The starting design is a 63-residue minibinder whose two helices, joined by an acidic loop, lie against the target, a four-helix bundle protein from Myxococcota.

Target: MGSAKPGRDARRSPKELAMHLHILDDIVETVGTIHRLCRIISRQDPDLSRQMKRAVNSVGLNAGEGLSARGGNRTVRIESAMASGREVILGLRIAGAAGYLDAERVARQVDSLDRIVATLYKLAYRPA

Starting design: MKKTRKEEIEEAAEQIAERAKRFERTAKEFADDDDDDTKRFRSLLIRLIAFLKNSEEALRKLL

Modelled complex:
Amino acid sequence: MGSAKPGRDARRSPKELAMHLHILDDIVETVGTIHRLCRIISRQDPDLSRQMKRAVNSVGLNAGEGLSARGGNRTVRIESAMASGREVILGLRIAGAAGYLDAERVARQVDSLDRIVATLYKLAYRPA
Amino acid sequence: MKKTRKEEIEEAAEQIAERAKRFERTAKEFADDDDDDTKRFRSLLIRLIAFLKNSEEALRKLL
């Protein structure tokens, strides 16, 4: 029993798999929403739109890979996803300040990304 | 009443299948966007769909 763990368990129970699927679903929904908003942003600021799409794709990629990984590689991938999430938040705030998106839409998606980052933090730093 | 392990596996497999359907719909929504970053998002979705379908099959073999 004591030989296996400073990291995550090698395989997940169906219940743990279901929990990881819930965060992945939230991430994909948010990535899709950011891409939809970037269609709007791109009409006025195509560079910001590209930067935000790239950042939010990195959230999805790194979180998806991190949730299937073990040990230190899991943590590094999830930390990268969190950093990319904060980059998307900055992009949303810039878009709001520039008038490309209204303040309520910005606040909604910042809240969504904050929740995703908080969940990823718990998954990165809690023992399994 | 607590769920049995068989019931948990069946529910997980069904939830996985449902998510794969949602990701397929999202991939269709972005099918006509041709910029590189949207293509990368679609590629991510395709990989996740394949992973989900393989996971569903593996879970159902436990039944």

On the binder's first helix, I16, R19 and F23 cover target L21, D25 and V28, while F30 rests over target G32, H35, R36 and R39. From the second helix, F41 meets target V31, G32 and H35. Nearby, binder E29, D33 and D35 form salt bridges with target R36, R39 and K53, respectively. All structures are computed, and each effect described is a model's assessment of the predicted interface, not a measurement. Substitutions always refer to the binder, and each candidate is built on and compared with the best design so far.

F23A/D33H is far less likely to bind, by the model. Alanine gives up the ring's packing on target D25 and V28, and H33 replaces the salt bridge to target R39 with a hydrogen bond and packing. Either loss could contribute.

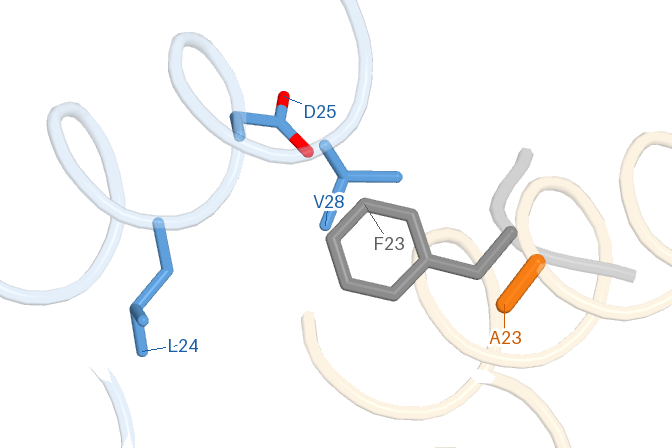
F23A near target L24, D25 and V28, with the old side chain gray, the new one orange and target residues blue. In every panel, a dashed line is a polar contact in that particular model; some don't hold up in repeat predictions, and the text doesn't count them.

With D37N/L45Y, the modelled interface deteriorates sharply. Both second-helix residues keep their partners and add hydrogen bonds to the target backbone, N37 at R50 and Y45 at V28. However, binder R19 and F30 lose packing on target L21 and G32, suggesting that the bulkier tyrosine may disturb the fit.

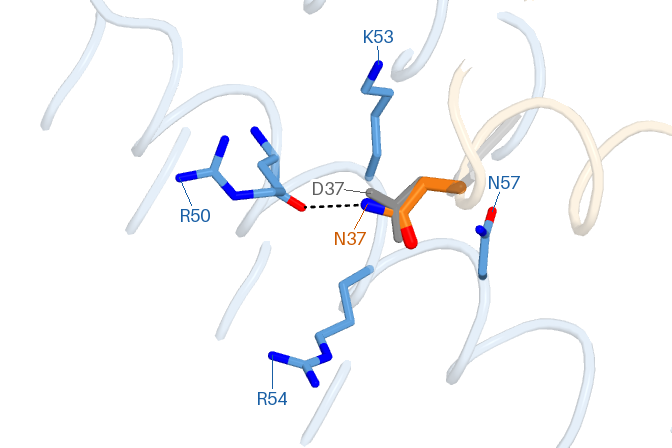
D37N with target R50, K53, R54 and N57.

Predicted binding is weaker for R5Q/F30W. Position 5 has no steady target contact in either form, and tryptophan covers the same residues as F30. Binder E29 and L44 lose packing on target R36 and L61, perhaps because the larger ring is harder to accommodate.

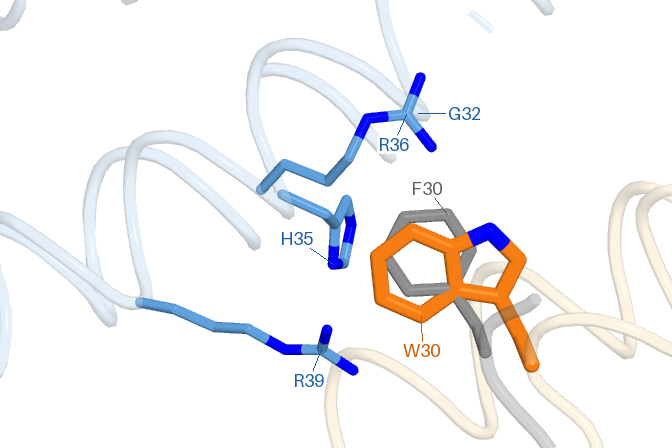
F30W against target G32, H35, R36 and R39.

E8R/D37E leaves the modelled interface about as good as before. R8 loses only a glancing contact with target P14. E37 keeps the backbone hydrogen bond to target N57 and adds contacts with N57 and R54, without evident net benefit.

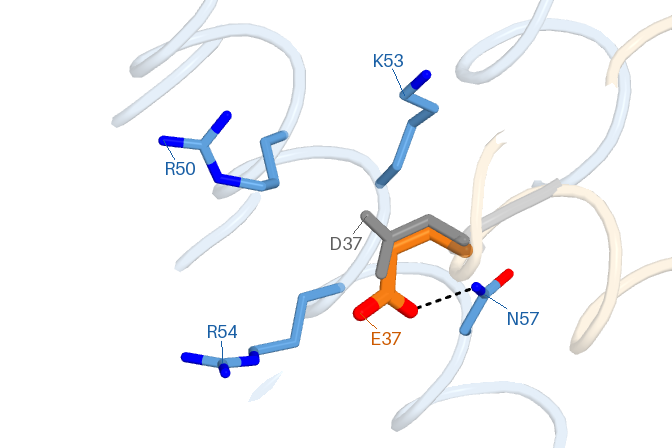
D37E beside target R50, K53, R54 and N57.

F23Q/F41M makes predicted binding much weaker. Q23 retains target V28 but leaves D25, while M41 retains target V31 and H35 but leaves G32. Glycine has no side chain and exposes a flat patch of helix, which a ring plausibly covers better than a flexible chain.

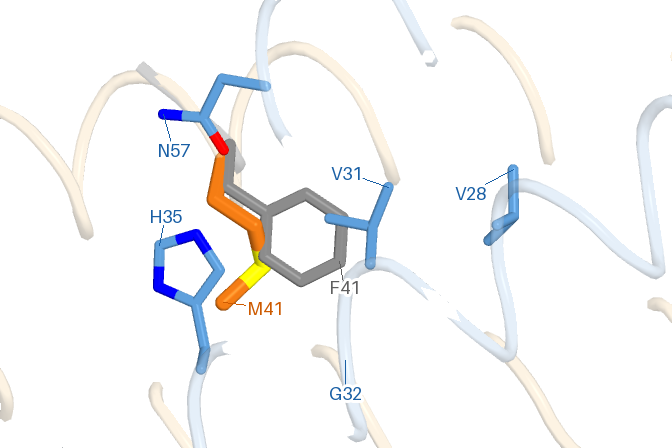
F41M among target V28, V31, G32, H35 and N57.

The modelled interface improves with A12V/R40E/N54E, which becomes the best design so far. Valine packs on target P14, which alanine only grazed. E40 hydrogen-bonds to target N57 and packs on N57 and L61, where arginine made little contact, and an acid may better suit this basic region. E54 has no steady partner, and the three contributions cannot be separated.

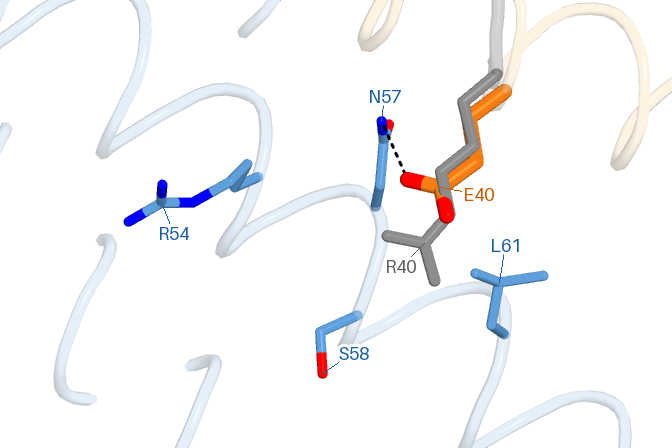
R40E near target R54, N57, S58 and L61.

For E29P/F30Y, the model makes binding far less likely. Proline removes the salt bridge to target R36, and Y30 merely brushes target G32, abandoning H35, R36 and R39. Proline lacks the backbone NH used in helical hydrogen bonding, so it may distort this end of the first helix.

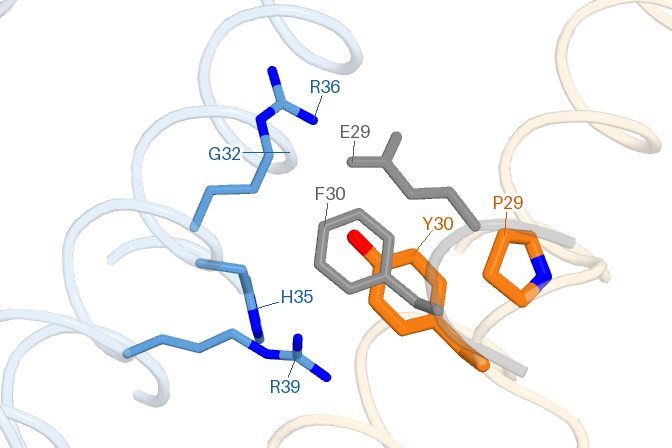
F30Y and E29P with target G32, H35, R36 and R39.

F23H/F41L causes a large deterioration in the modelled interface. H23 gains a hydrogen bond to target D25, but L41 reaches only target H35, leaving V31 and G32. Binder F30 also loses target G32. The new polar contact apparently cannot make up for the lost nonpolar packing.

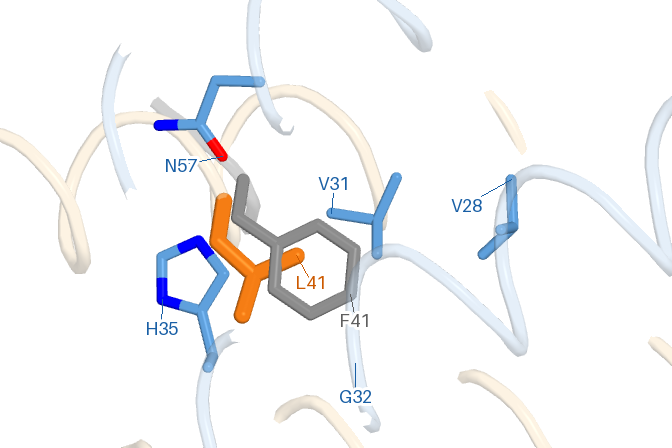
F41L among target V28, V31, G32, H35 and N57.

F30A/D37E weakens predicted binding, although E37 forms a salt bridge with target R54. Alanine loses all of the ring's steady contacts, and binder E29 loses its bridge to target R36. Since D37E appeared earlier in a neutral candidate, F30A is the likelier cause.

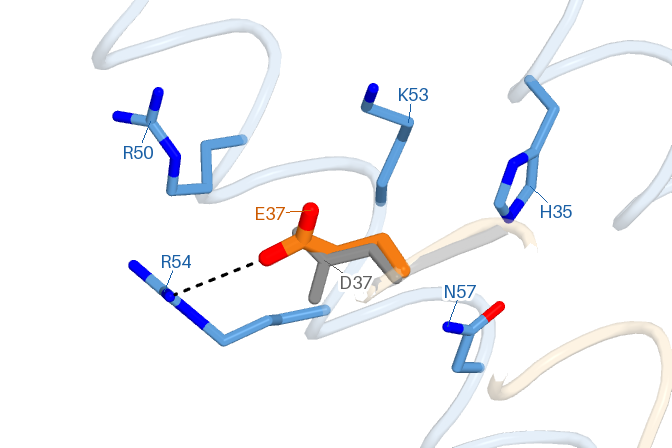
D37E beside target H35, R50, K53, R54 and N57.

Predicted binding is far weaker with E29D/F41Y. The shorter D29 still pairs with target R36 but no longer packs on it. Y41 keeps the phenylalanine's partners and adds hydrogen bonds to the target backbone at V28 and G32. The contacts do not explain so large a drop, though burying a hydroxyl can be costly.

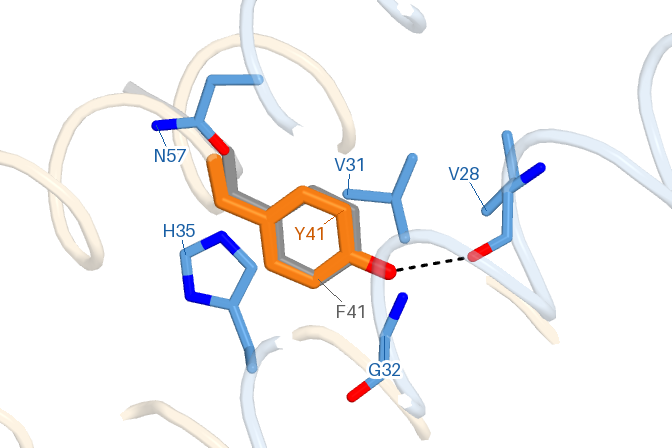
F41Y among target V28, V31, G32, H35 and N57.

F51Y/S55L is more likely to bind, by the model, and is carried forward. F51 packed only on target D9, whereas tyrosine also hydrogen-bonds to it and reaches target A4 and P6. Leucine replaces a serine without steady contacts and packs on target P6, D9 and A10. Together they extend the second helix's contact with the target's N-terminal segment, which probably accounts for the gain.

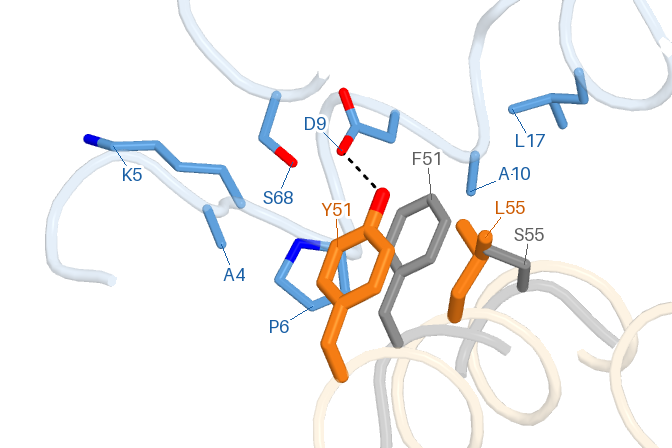
F51Y and S55L with target A4, K5, P6, D9, A10, L17 and S68.

The modelled interface deteriorates greatly with E8I/E29W. I8 packs on target P14 as glutamate did, though binder V12 loses that contact. W29 still lies against target R36 but cannot form a salt bridge, suggesting that packing alone is insufficient here.

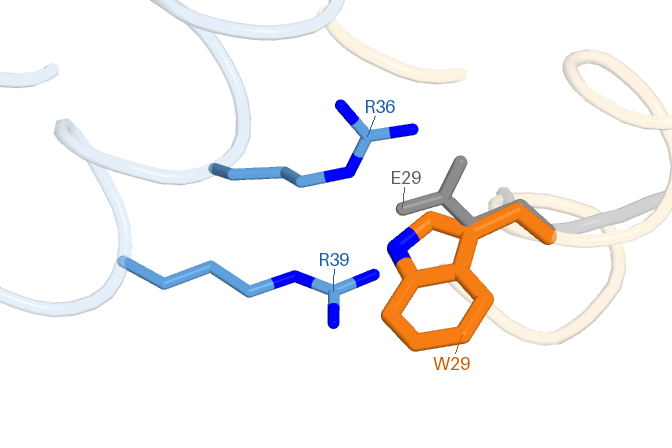
E29W beside target R36 and R39.

E40S/R47I has no appreciable effect on predicted binding. Serine gives up the hydrogen bond to target N57 and the packing on L61, while I47 gains contact with target M1. Either these changes offset each other or neither position matters much.

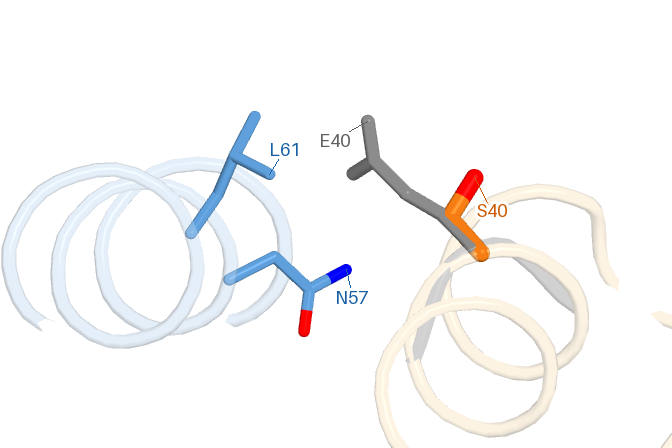
E40S near target N57 and L61.

By the model, D37G/R47G is about as likely to bind as the best design so far. G37 loses packing on target K53 and R54 but preserves the hydrogen bond to N57, which needs only the binder's backbone. R47 had scarcely touched target L61, so both side chains appear dispensable.

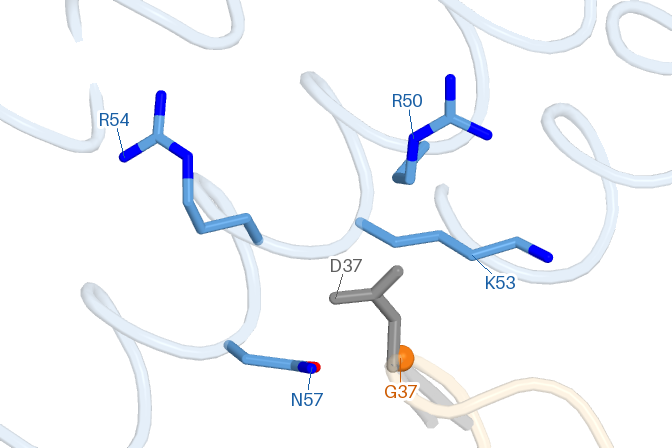
D37G beside target R50, K53, R54 and N57.

R5D/F41S gives much weaker predicted binding. Position 5 loses just a marginal contact with target P14. Serine hydrogen-bonds to target H35 and N57 but leaves V31 and G32, and binder F30 shifts away from target R36 and R39. The ring at 41 may therefore also help position its neighbor.

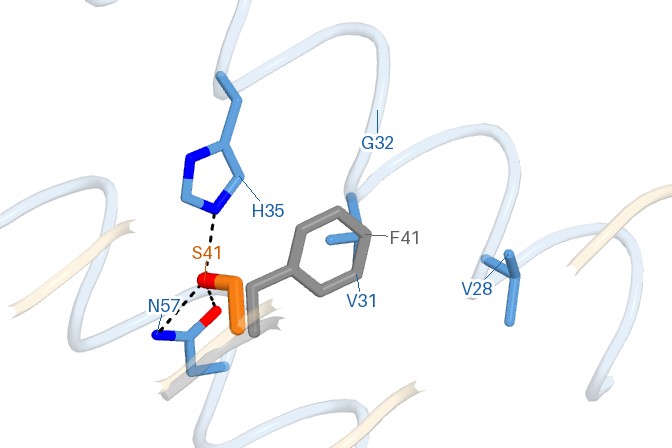
F41S among target V28, V31, G32, H35 and N57.

With I16F/F23L/L48W, the modelled interface deteriorates. F16 adds target L17 to its contact with L21, but L23 keeps only target V28, and W48 moves from target L24 to V28 and G60. Both positions thus release target L24, a plausible cost, and binder V12 and Y51 lose packing on target L17 and P6.

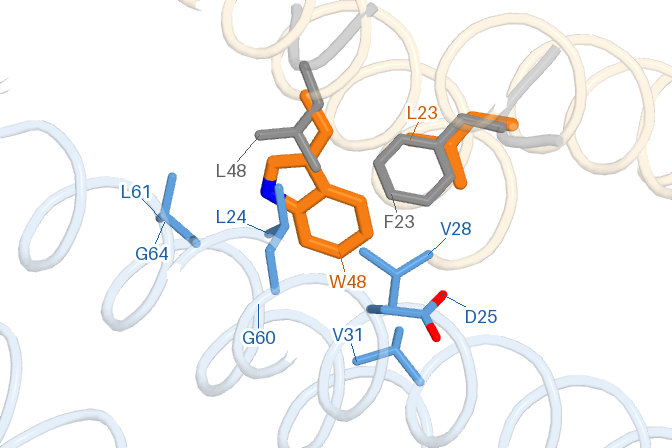
L48W and F23L with target L24, D25, V28, V31, G60, L61 and G64.

Q15L/R19Y strengthens predicted binding, and both substitutions are retained. Glutamine hardly reached target A18, whereas leucine packs on A18, L21 and H22. R19 contacted target L21, while tyrosine spans L21, H22 and D25 and hydrogen-bonds to H22. The pair appears to cover this partly nonpolar stretch more fully.

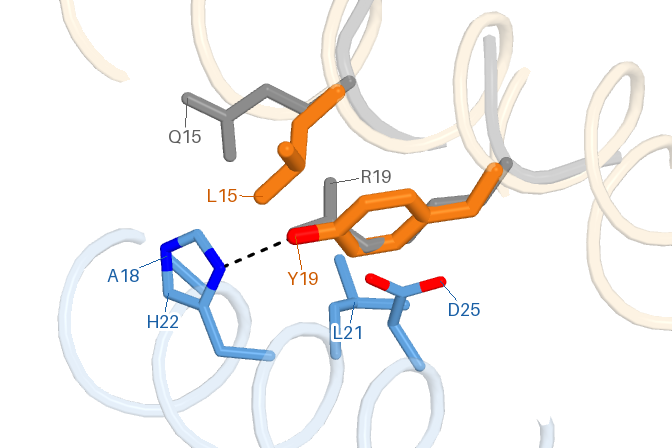
R19Y and Q15L against target A18, L21, H22 and D25.

D37S/L44I leaves predicted binding essentially unchanged. S37 loses the salt bridge to target R54 but keeps its packing on K53 and backbone bond to N57. I44 stays on target L61 and exchanges G60 for N57, an apparently tolerated shift between similar side chains.

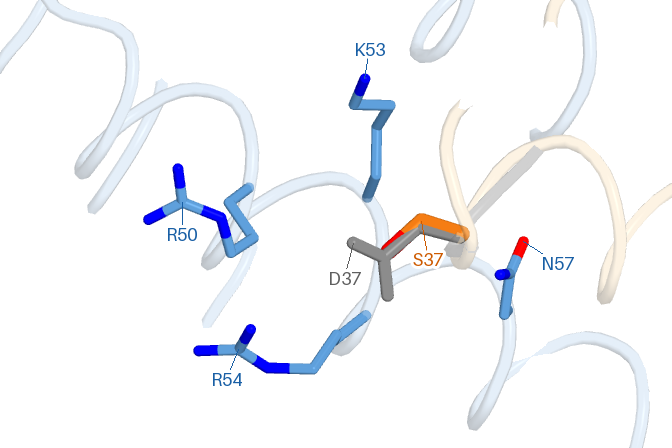
D37S beside target R50, K53, R54 and N57.

The best design overall carries A12V/Q15L/R19Y/R40E/F51Y/N54E/S55L. Its interface is confidently modelled, and its predicted binding is much stronger than that of the starting design.

Final design: MKKTRKEEIEEVAELIAEYAKRFERTAKEFADDDDDDTKEFRSLLIRLIAYLKELEEALRKLL

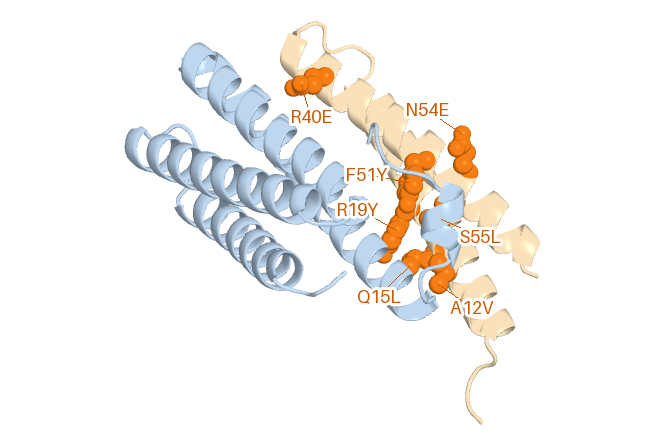
The final complex, with the target pale blue, the binder pale orange and side chains that differ from the start as orange spheres.

Against this target, the predictions favor a core of phenylalanines at binder positions 23, 30 and 41, covering the target helix from L24 to R39, with glutamate at 29 pairing with target R36. Every candidate that alters one of these fares worse, although each also carries another substitution. The aspartates at binder positions 33 and 35 complement target R39 and K53, and leucine at 48 covers target L24.

The predicted gains come from extending this core, with small or medium nonpolar residues at binder positions 12, 15 and 55, and tyrosines at 19 and 51 that both pack and hydrogen-bond, to target H22 and D9 respectively. Binder positions 37, 40 and 47 appear permissive, and 44 accepts leucine or isoleucine. The predictions argue against shrinking or enlarging the core rings, trading their packing for hydrogen bonds, replacing E29 even with aspartate and, more tentatively, placing bulky aromatics at 45 or 48.